Substitutions in a minibinder against a TIGR02757 family protein

The target was a TIGR02757 family protein from Bacteroidales.

Target sequence: MDTKTISLLREWAKTYNTESFIKDDPVRFPHRFTEKRDIEISAFLTAWISYGRRAHILQKAEELHRLMGESPYEFIRTGETSFAPLRNRPVRRRDTFYRFYTYHDLHLLCCRLKDIYDTYDCMEDAMAAAGPCEDPILRLQQLFADLNGIPVLHGTSACKRLAMFLRWMVRTDGIVDLGIWRTAVHPRQLIIPLDTHVHQISLRLGLTGQKTATLRTAREITDALAKVFPDDPCLGDFALFGYDINQE

Starting binder sequence: SLGEEYLKKAKERFGGSPLYEEYKEYGERIIRAYKEDSDDDEDDEENYMEYEEALQESLEMIQYKVSQ

Predicted structure:
């Protein structure tokens, strides 16, 4: 809001929005691919497991990518055969894939992805299938309804992982974010991926007065960042990351 | 303790619904995962908040399903 805060946010965005960010971040997994649908599937599944400690996320994402093989799209497209390791498991109360997700949770999500790709050429097309996509998070909640790890419509969740996935698909500066969605969603429509760290920093910087980390709060923080980064407010996510690191 | 209030709320609101047993099973998985993660050397406050958010999201899911 004040001139010093604006200058700081711009400096940290420049410092942390660099290629060196990729190697230690879950975004490195979709960066392995060049085919649009491989990128979409890798990014969505990686974002879905992106909770808990970063080292654990990276390890589990590696295991997930070994399961999918060389082409996430071929893995999904051929699900009648390729999902056998997920489908042919003993029914158990503790068949854990990752933390509170089971292999059954993963199987259901893979089946939903297959249904989407059986219907649309790519997930970007699914985003705009009912006309111009005015609310990308809402559209993802609709496409992936009734799945564990996908917040329900009209809930209080800030939808951090969906917001992170959208940032990866949409931001086009060619540095960290993949920017492969060029038609369905514009960067100005993105919402900051809001977690506890981002929220605490945003309160401290005066980007929000809201004490709870809801989607409303995420939108308010995003609006404040749009005053610093017009038409690309989620560039501010890298600035807030940098601020958090340098407080210590 | 984590989750006791959420499971109590779910039972009070949805105890007569078949969907409550599904929620109870998922909520107990979240609580168990939190307890297992408390063996880490990391700060517990951030970890606690993440699992509490998952419990809230799960409660909202059962409310949505019951309303269908």
């Amino acid at each position: 809001m004040d001139t010093k805060t604006i200058s700081l946010l711009r400096e940290w965005a420049k410092t942390y929005n660099t290629e060196s960010f990729i190697k230690d971040d879950p975004v490195r997994f979709p960066h392995r691919f060049t085919e649009k649908r491989d990128i979409e599937i890798s990014a969505f599944l990686t974002a879905w497991i992106s909770y808990g400690r970063r080292a654990h996320i990276l390890q589990k994402a590696e295991e997930l990518h070994r399961l999918m093989g060389e082409s996430p799209y071929e893995f999904i497209r051929t699900g009648e055969t390729s999902f056998a390791p997920l489908r042919n498991r003993p029914v158990r109360r503790r068949d854990t894939f990752y933390r509170f997700y089971t292999y059954h949770d993963l199987h259901l999500l893979c089946c939903r992805l297959k249904d989407i790709y059986d219907t649309y050429d790519c997930m970007e097309d699914a985003m705009a299938a009912a006309g111009p996509c005015e609310d990308p998070i809402l559209r993802l909640q609709q496409l992936f309804a009734d799945l564990n790890g996908i917040p329900v419509l009209h809930g209080t969740s800030a939808c951090k992982r969906l917001a992170m996935f959208l940032r990866w698909m949409v931001r086009t500066d060619g540095i960290v974010d993949l920017g492969i969605w060029r038609t369905a969603v514009h960067p100005r429509q993105l919402i900051i991926p809001l977690d506890t760290h981002v929220h605490q920093i945003s309160l401290r910087l005066g980007l929000t007065g809201q004490k709870t980390a809801t989607l409303r709060t995420a939108r308010e923080i995003t609006d404040a960042l749009a005053k610093v980064f017009p038409d690309d407010p989620c560039l501010g996510d890298f600035a807030l990351f940098g601020y958090d690191i340098n407080q210590e | 303790s984590l989750g006791e209030e959420y499971l109590k709320k779910a039972k009070e609101r949805f105890g007569g619904s078949p969907l409550y047993e599904e929620y109870k099973e998922y909520g107990e998985r979240i609580i168990r995962a939190y307890k297992e993660d408390s063996d880490d050397d990391e700060d517990d406050e951030e970890n606690y908040m993440e699992y509490e958010e998952a419990l809230q999201e799960s409660l909202e899911m059962i409310q949505y399903k019951v309303s269908q």

All structures and effects on binding reported here came from computation, not experiment.

The first mutant carried D37A and E46Q. Binder D37 had formed a salt bridge with target R99, and E46 a hydrogen bond with target H197. The pair was expected to lower affinity sharply. Both new residues only grazed those partners and the binder shifted, suggesting that one or both acids had helped position it.

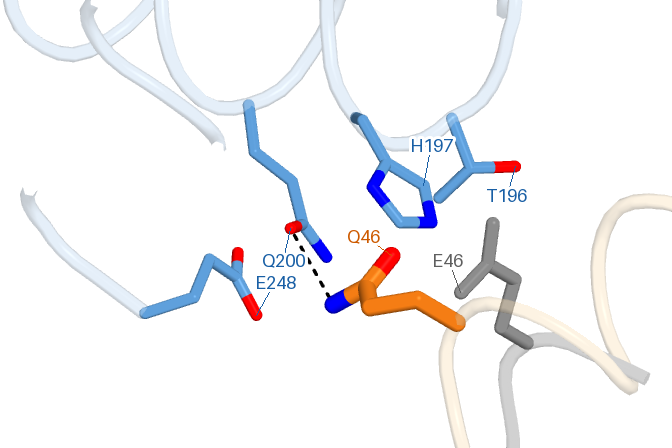
E46Q near target T196 and H197, with the old side chain gray, the new one orange and target residues blue. Only one of the repeated predictions is pictured each time, with dashes for its possible hydrogen bonds; some don't hold up in repeat predictions, and the text doesn't count them.

R29V, D43S and Q56K came next. Binder R29 had bonded to target D105 and the F100 backbone, while the other two had made little contact. The substitutions were predicted to render the binder less potent. V29 rested against target R94 and F100 in a shifted pose. Valine cannot reproduce arginine's polar bonds, which may have contributed.

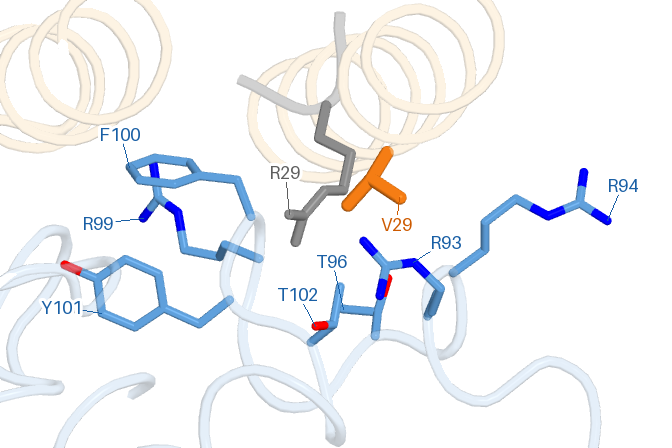
R29V near target R94, F100 and T102.

Q56F and E57Q altered a glutamine that grazed target T156 and a glutamate that touched target P151 and bonded to S157. The computed outcome was strongly negative for binding. Q57 kept both contacts and F56 found no steady partner. The lost charge or an exposed aromatic ring could have been responsible.

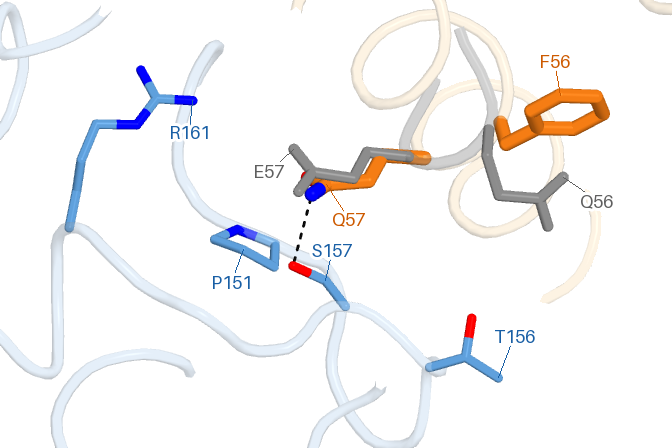
E57Q and Q56F near target P151, T156 and S157.

D40F, Y51R and K65E replaced the respective partners of target R53, of R99 and F100, and of D146. They were expected to lower affinity greatly. F40 made no lasting contact, R51 lay near target R99, and E65 met target D146. Two favorable pairings had become like-charge encounters, a plausible source of the penalty.

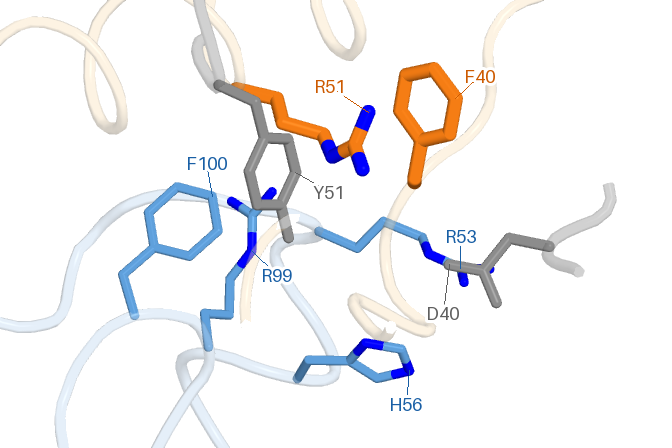
Y51R and D40F near target R53, R99 and F100.

Y26F, E50L and Q56D followed. Binder Y26 had touched target F100 and N148, E50 had touched target Y51 and bonded to the G52 backbone, and Q56 was peripheral. The mutant was modelled as much less potent. F26 retained only target F100, while L50 lay against target G52 and R53, bonding through its backbone. Removing polar groups from both sites may have been costly.

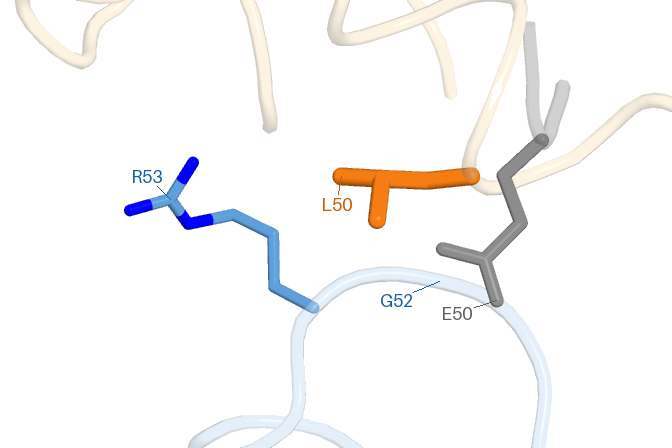
E50L near target G52 and R53, with the old binder laid onto the new pose.

E25I, R32E and E53L changed two marginal glutamates and an arginine that sat against target R94. The computed effect on binding was strongly negative. E32 gained a salt bridge to target R94, but the binder moved and its R29 lost the bonds to target F100 and D105. The rearrangement apparently outweighed the better charge pairing.

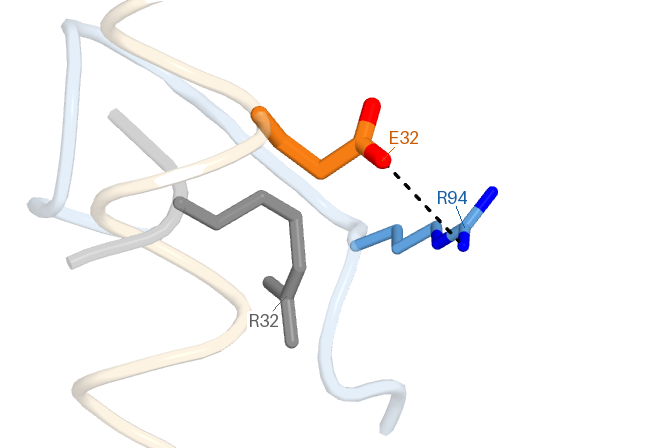
R32E beside target R94.

Y6H and M49F changed a first-helix tyrosine with no steady target contact and a third-helix methionine that brushed target T196. They were expected to raise affinity, and this mutant replaced the starting design as the incumbent. H6 remained out of contact and F49 still only brushed T196, although binder E42 gained a salt bridge to target R53. Contacts at the substituted sites did not explain the gain.

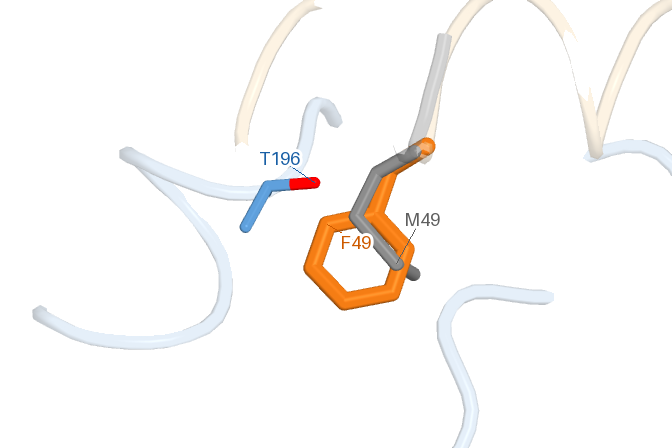
M49F beside target T196.

E42Q, E60L and K65E were made on this background. Binder E42 and K65 had paired with target R53 and D146, and E60 had bonded to the side chain and backbone of target T156. Predicted potency fell far below the incumbent's. Q42 made a hydrogen bond to target R53, L60 turned to target V152, and E65 faced the acidic D146. Lost polar bonds and repulsion probably combined.

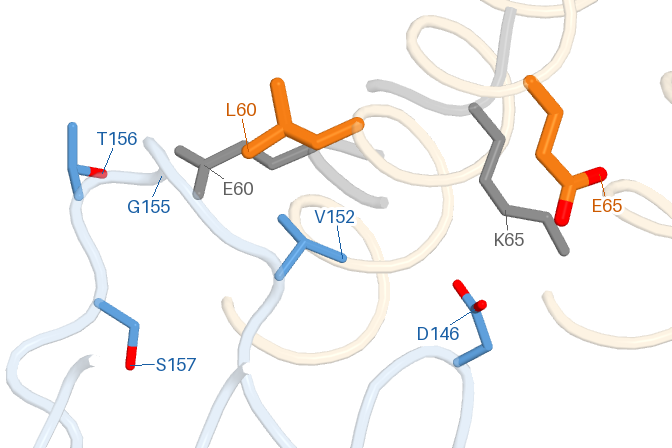
E60L and K65E near target D146, V152 and T156.

E46H, E57G and E60Q removed an acid now barely reaching target H197 and those bonded to target S157 and T156. The computed outcome was negative for binding. H46 bonded to target H197 and Q60 preserved the T156 bonds, but G57 gave up target P151 and S157. Glycine, which lacks a side chain and destabilizes helices, was a likely contributor.

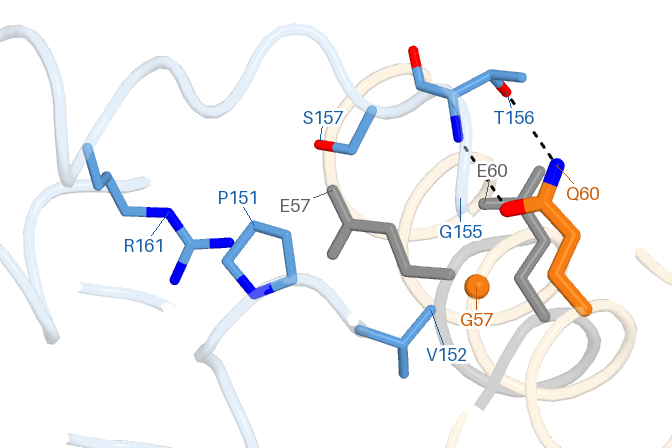
E60Q and E57G near target P151, T156 and S157.

E5K and E46Q changed one glutamate away from the interface and another just touching target H197. They were expected to lower affinity. Q46 bonded to target T196, but binder D40 and E42 lost contacts with target R53. Loosening of that acidic loop or the more positive overall charge may have offset the new bonds.

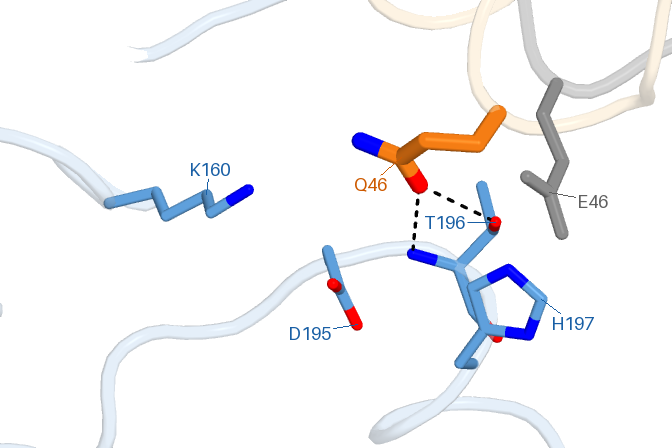
E46Q near target D195, T196 and H197.

D40N and E60K replaced acids bonded to target R53 and T156, respectively. The pair was predicted to render the binder far less potent. N40 scarcely reached R53, and K60 lay against target V152. Like leucine, lysine failed to keep the T156 bonds, suggesting a need for a hydrogen-bond acceptor there.

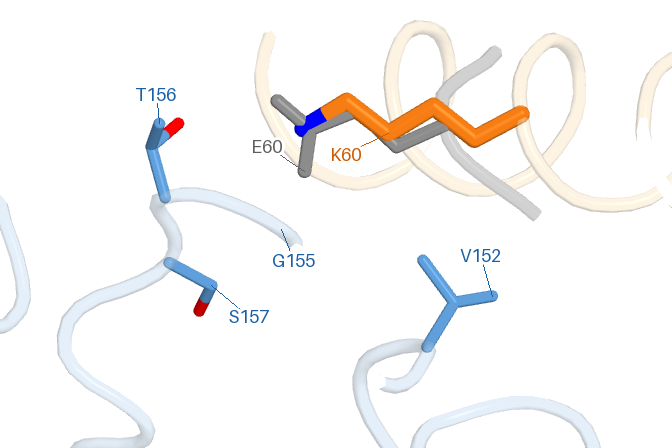
E60K near target V152, G155 and T156.

E42R, E46D and E57L altered the residues facing target R53, H197 and S157, respectively. Against the incumbent, the computed outcome was strongly negative. D46 bonded to target H197, but R42 left the interface and L57 kept only target P151. Arginine was probably a poor neighbor for R53, and a leucine side chain could not bond to S157.

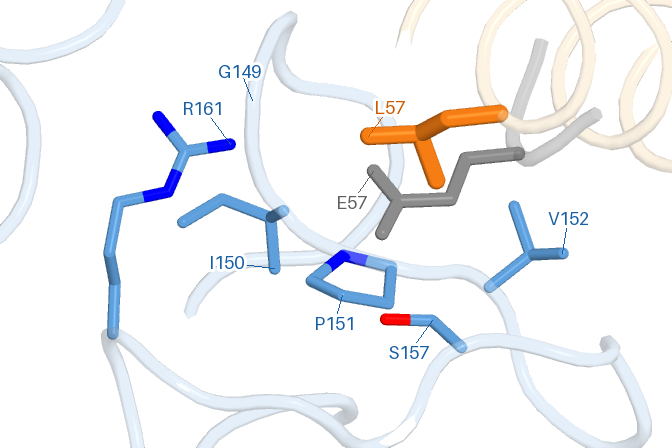
E57L near target P151, V152 and S157.

R29S and D37E changed the salt-bridge partners of target D105 and R99. They were expected to leave affinity about intact, and the incumbent was retained. S29 made little contact, whereas the longer E37 kept the bridge to target R99 and reached the R53 backbone. That extra reach may have compensated for the missing arginine.

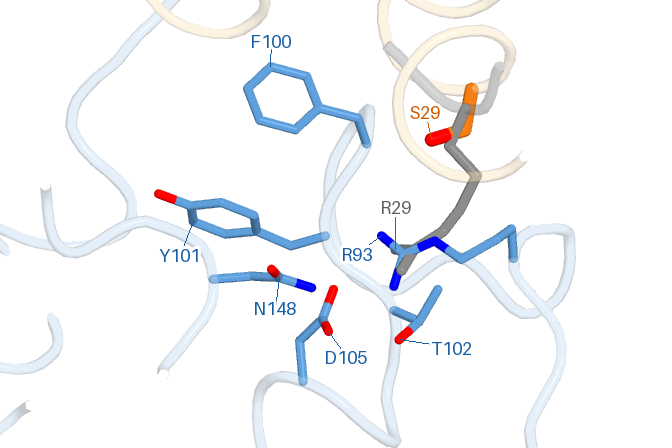
R29S near target F100, T102 and D105.

S38A, E46Q and F49M changed a noncontacting serine and residues that skimmed target H197 and T196. The mutant was modelled as about equally potent and was not carried forward. Q46 again bonded to target T196, while binder E42 lost its hold on target R53, possibly an even exchange. M49 remained marginal, and phenylalanine appeared dispensable in this combination.

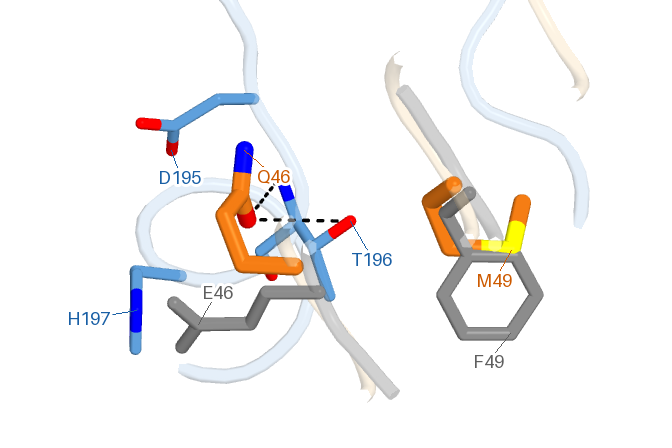
E46Q and F49M near target D195, T196 and H197.

E42R and E60A removed glutamates bonded to target R53 and T156. The computed effect on binding was large and negative. R42 hardly touched R53, and A60 contacted only target V152. This fitted a preference for an acceptor at binder position 60, although repulsion at position 42 was also plausible.

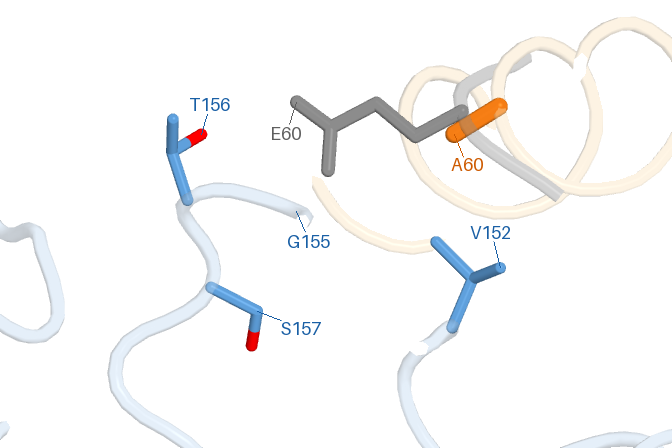
E60A near target V152, G155 and T156.

R32E, D40V and E46D replaced the respective neighbors of target R94, R53 and H197. They were expected to lower affinity. E32 touched R94 without a salt bridge, V40 rested on R53, and D46 bonded to H197. Neither binder position 40 nor 42 now paired ionically with target R53, which may explain the decline.

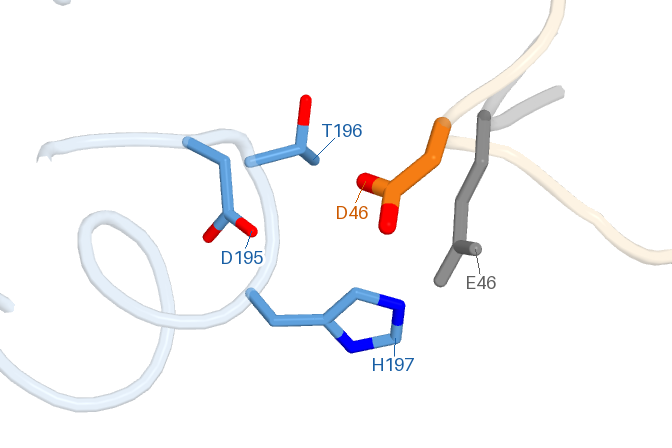
E46D near target D195, T196 and H197.

G27S, E45D and E46Q changed two residues lacking steady contacts and the glutamate skimming target H197. They were predicted to render the binder more potent, and the mutant became the incumbent. Q46 touched target D195 and bonded to the T196 side chain and backbone, D45 grazed T196, and S27 stayed out of contact. Binder F49 also reached target A213, and E53 bonded to the target A158 backbone. The third helix may have seated better, but the mixed results of other E46Q mutants precluded crediting that substitution alone.

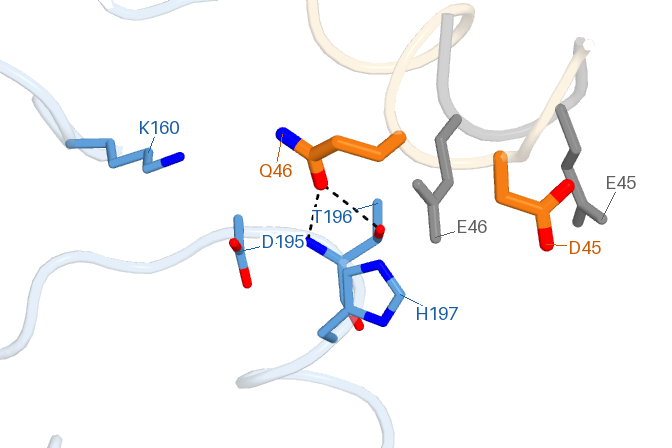
E46Q and E45D near target D195, T196 and H197.

This mutant was the best design overall. It carried Y6H, G27S, E45D, E46Q and M49F, and was predicted to bind far better than the start, with a confidently modelled interface.

Final binder sequence: SLGEEHLKKAKERFGGSPLYEEYKEYSERIIRAYKEDSDDDEDDDQNYFEYEEALQESLEMIQYKVSQ

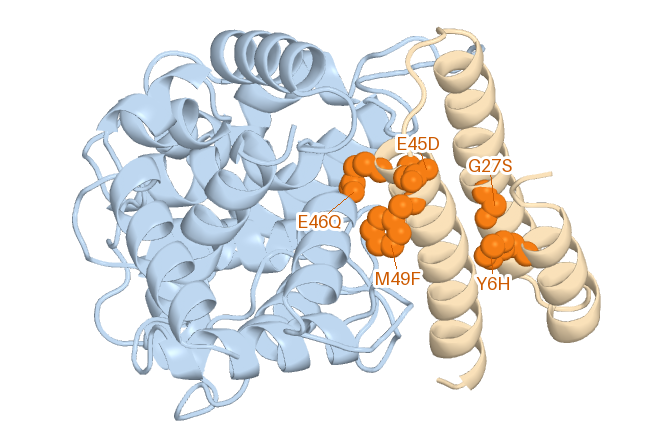
The final complex, with the target pale blue, the binder pale orange and side chains differing from the start as orange spheres.

Because substitutions always came in groups, preferences at single positions remained inferences. The predictions favored a binder that surrounded target F100 with aromatic and aliphatic side chains (Y26, I30, A33, Y51 and A54) and covered target V152 with M61 and Y64. Around these, they favored an acid at binder position 37 for target R99, an acidic loop for target R53, and lysine at 65 for target D146. Binder R29 suited target D105, although its loss was tolerated alongside D37E.

Along the binder's third helix, the predictions favored hydrogen-bonding side chains: E50, E57 and E60 for target G52, S157 and T156, respectively, and, in some combinations, Q46 for target T196. They disfavored mutants with arginine at binder position 42 or 51, glutamate at 65, lysine at 60, or nonpolar residues in place of the acids at 37, 40, 50, 57 and 60.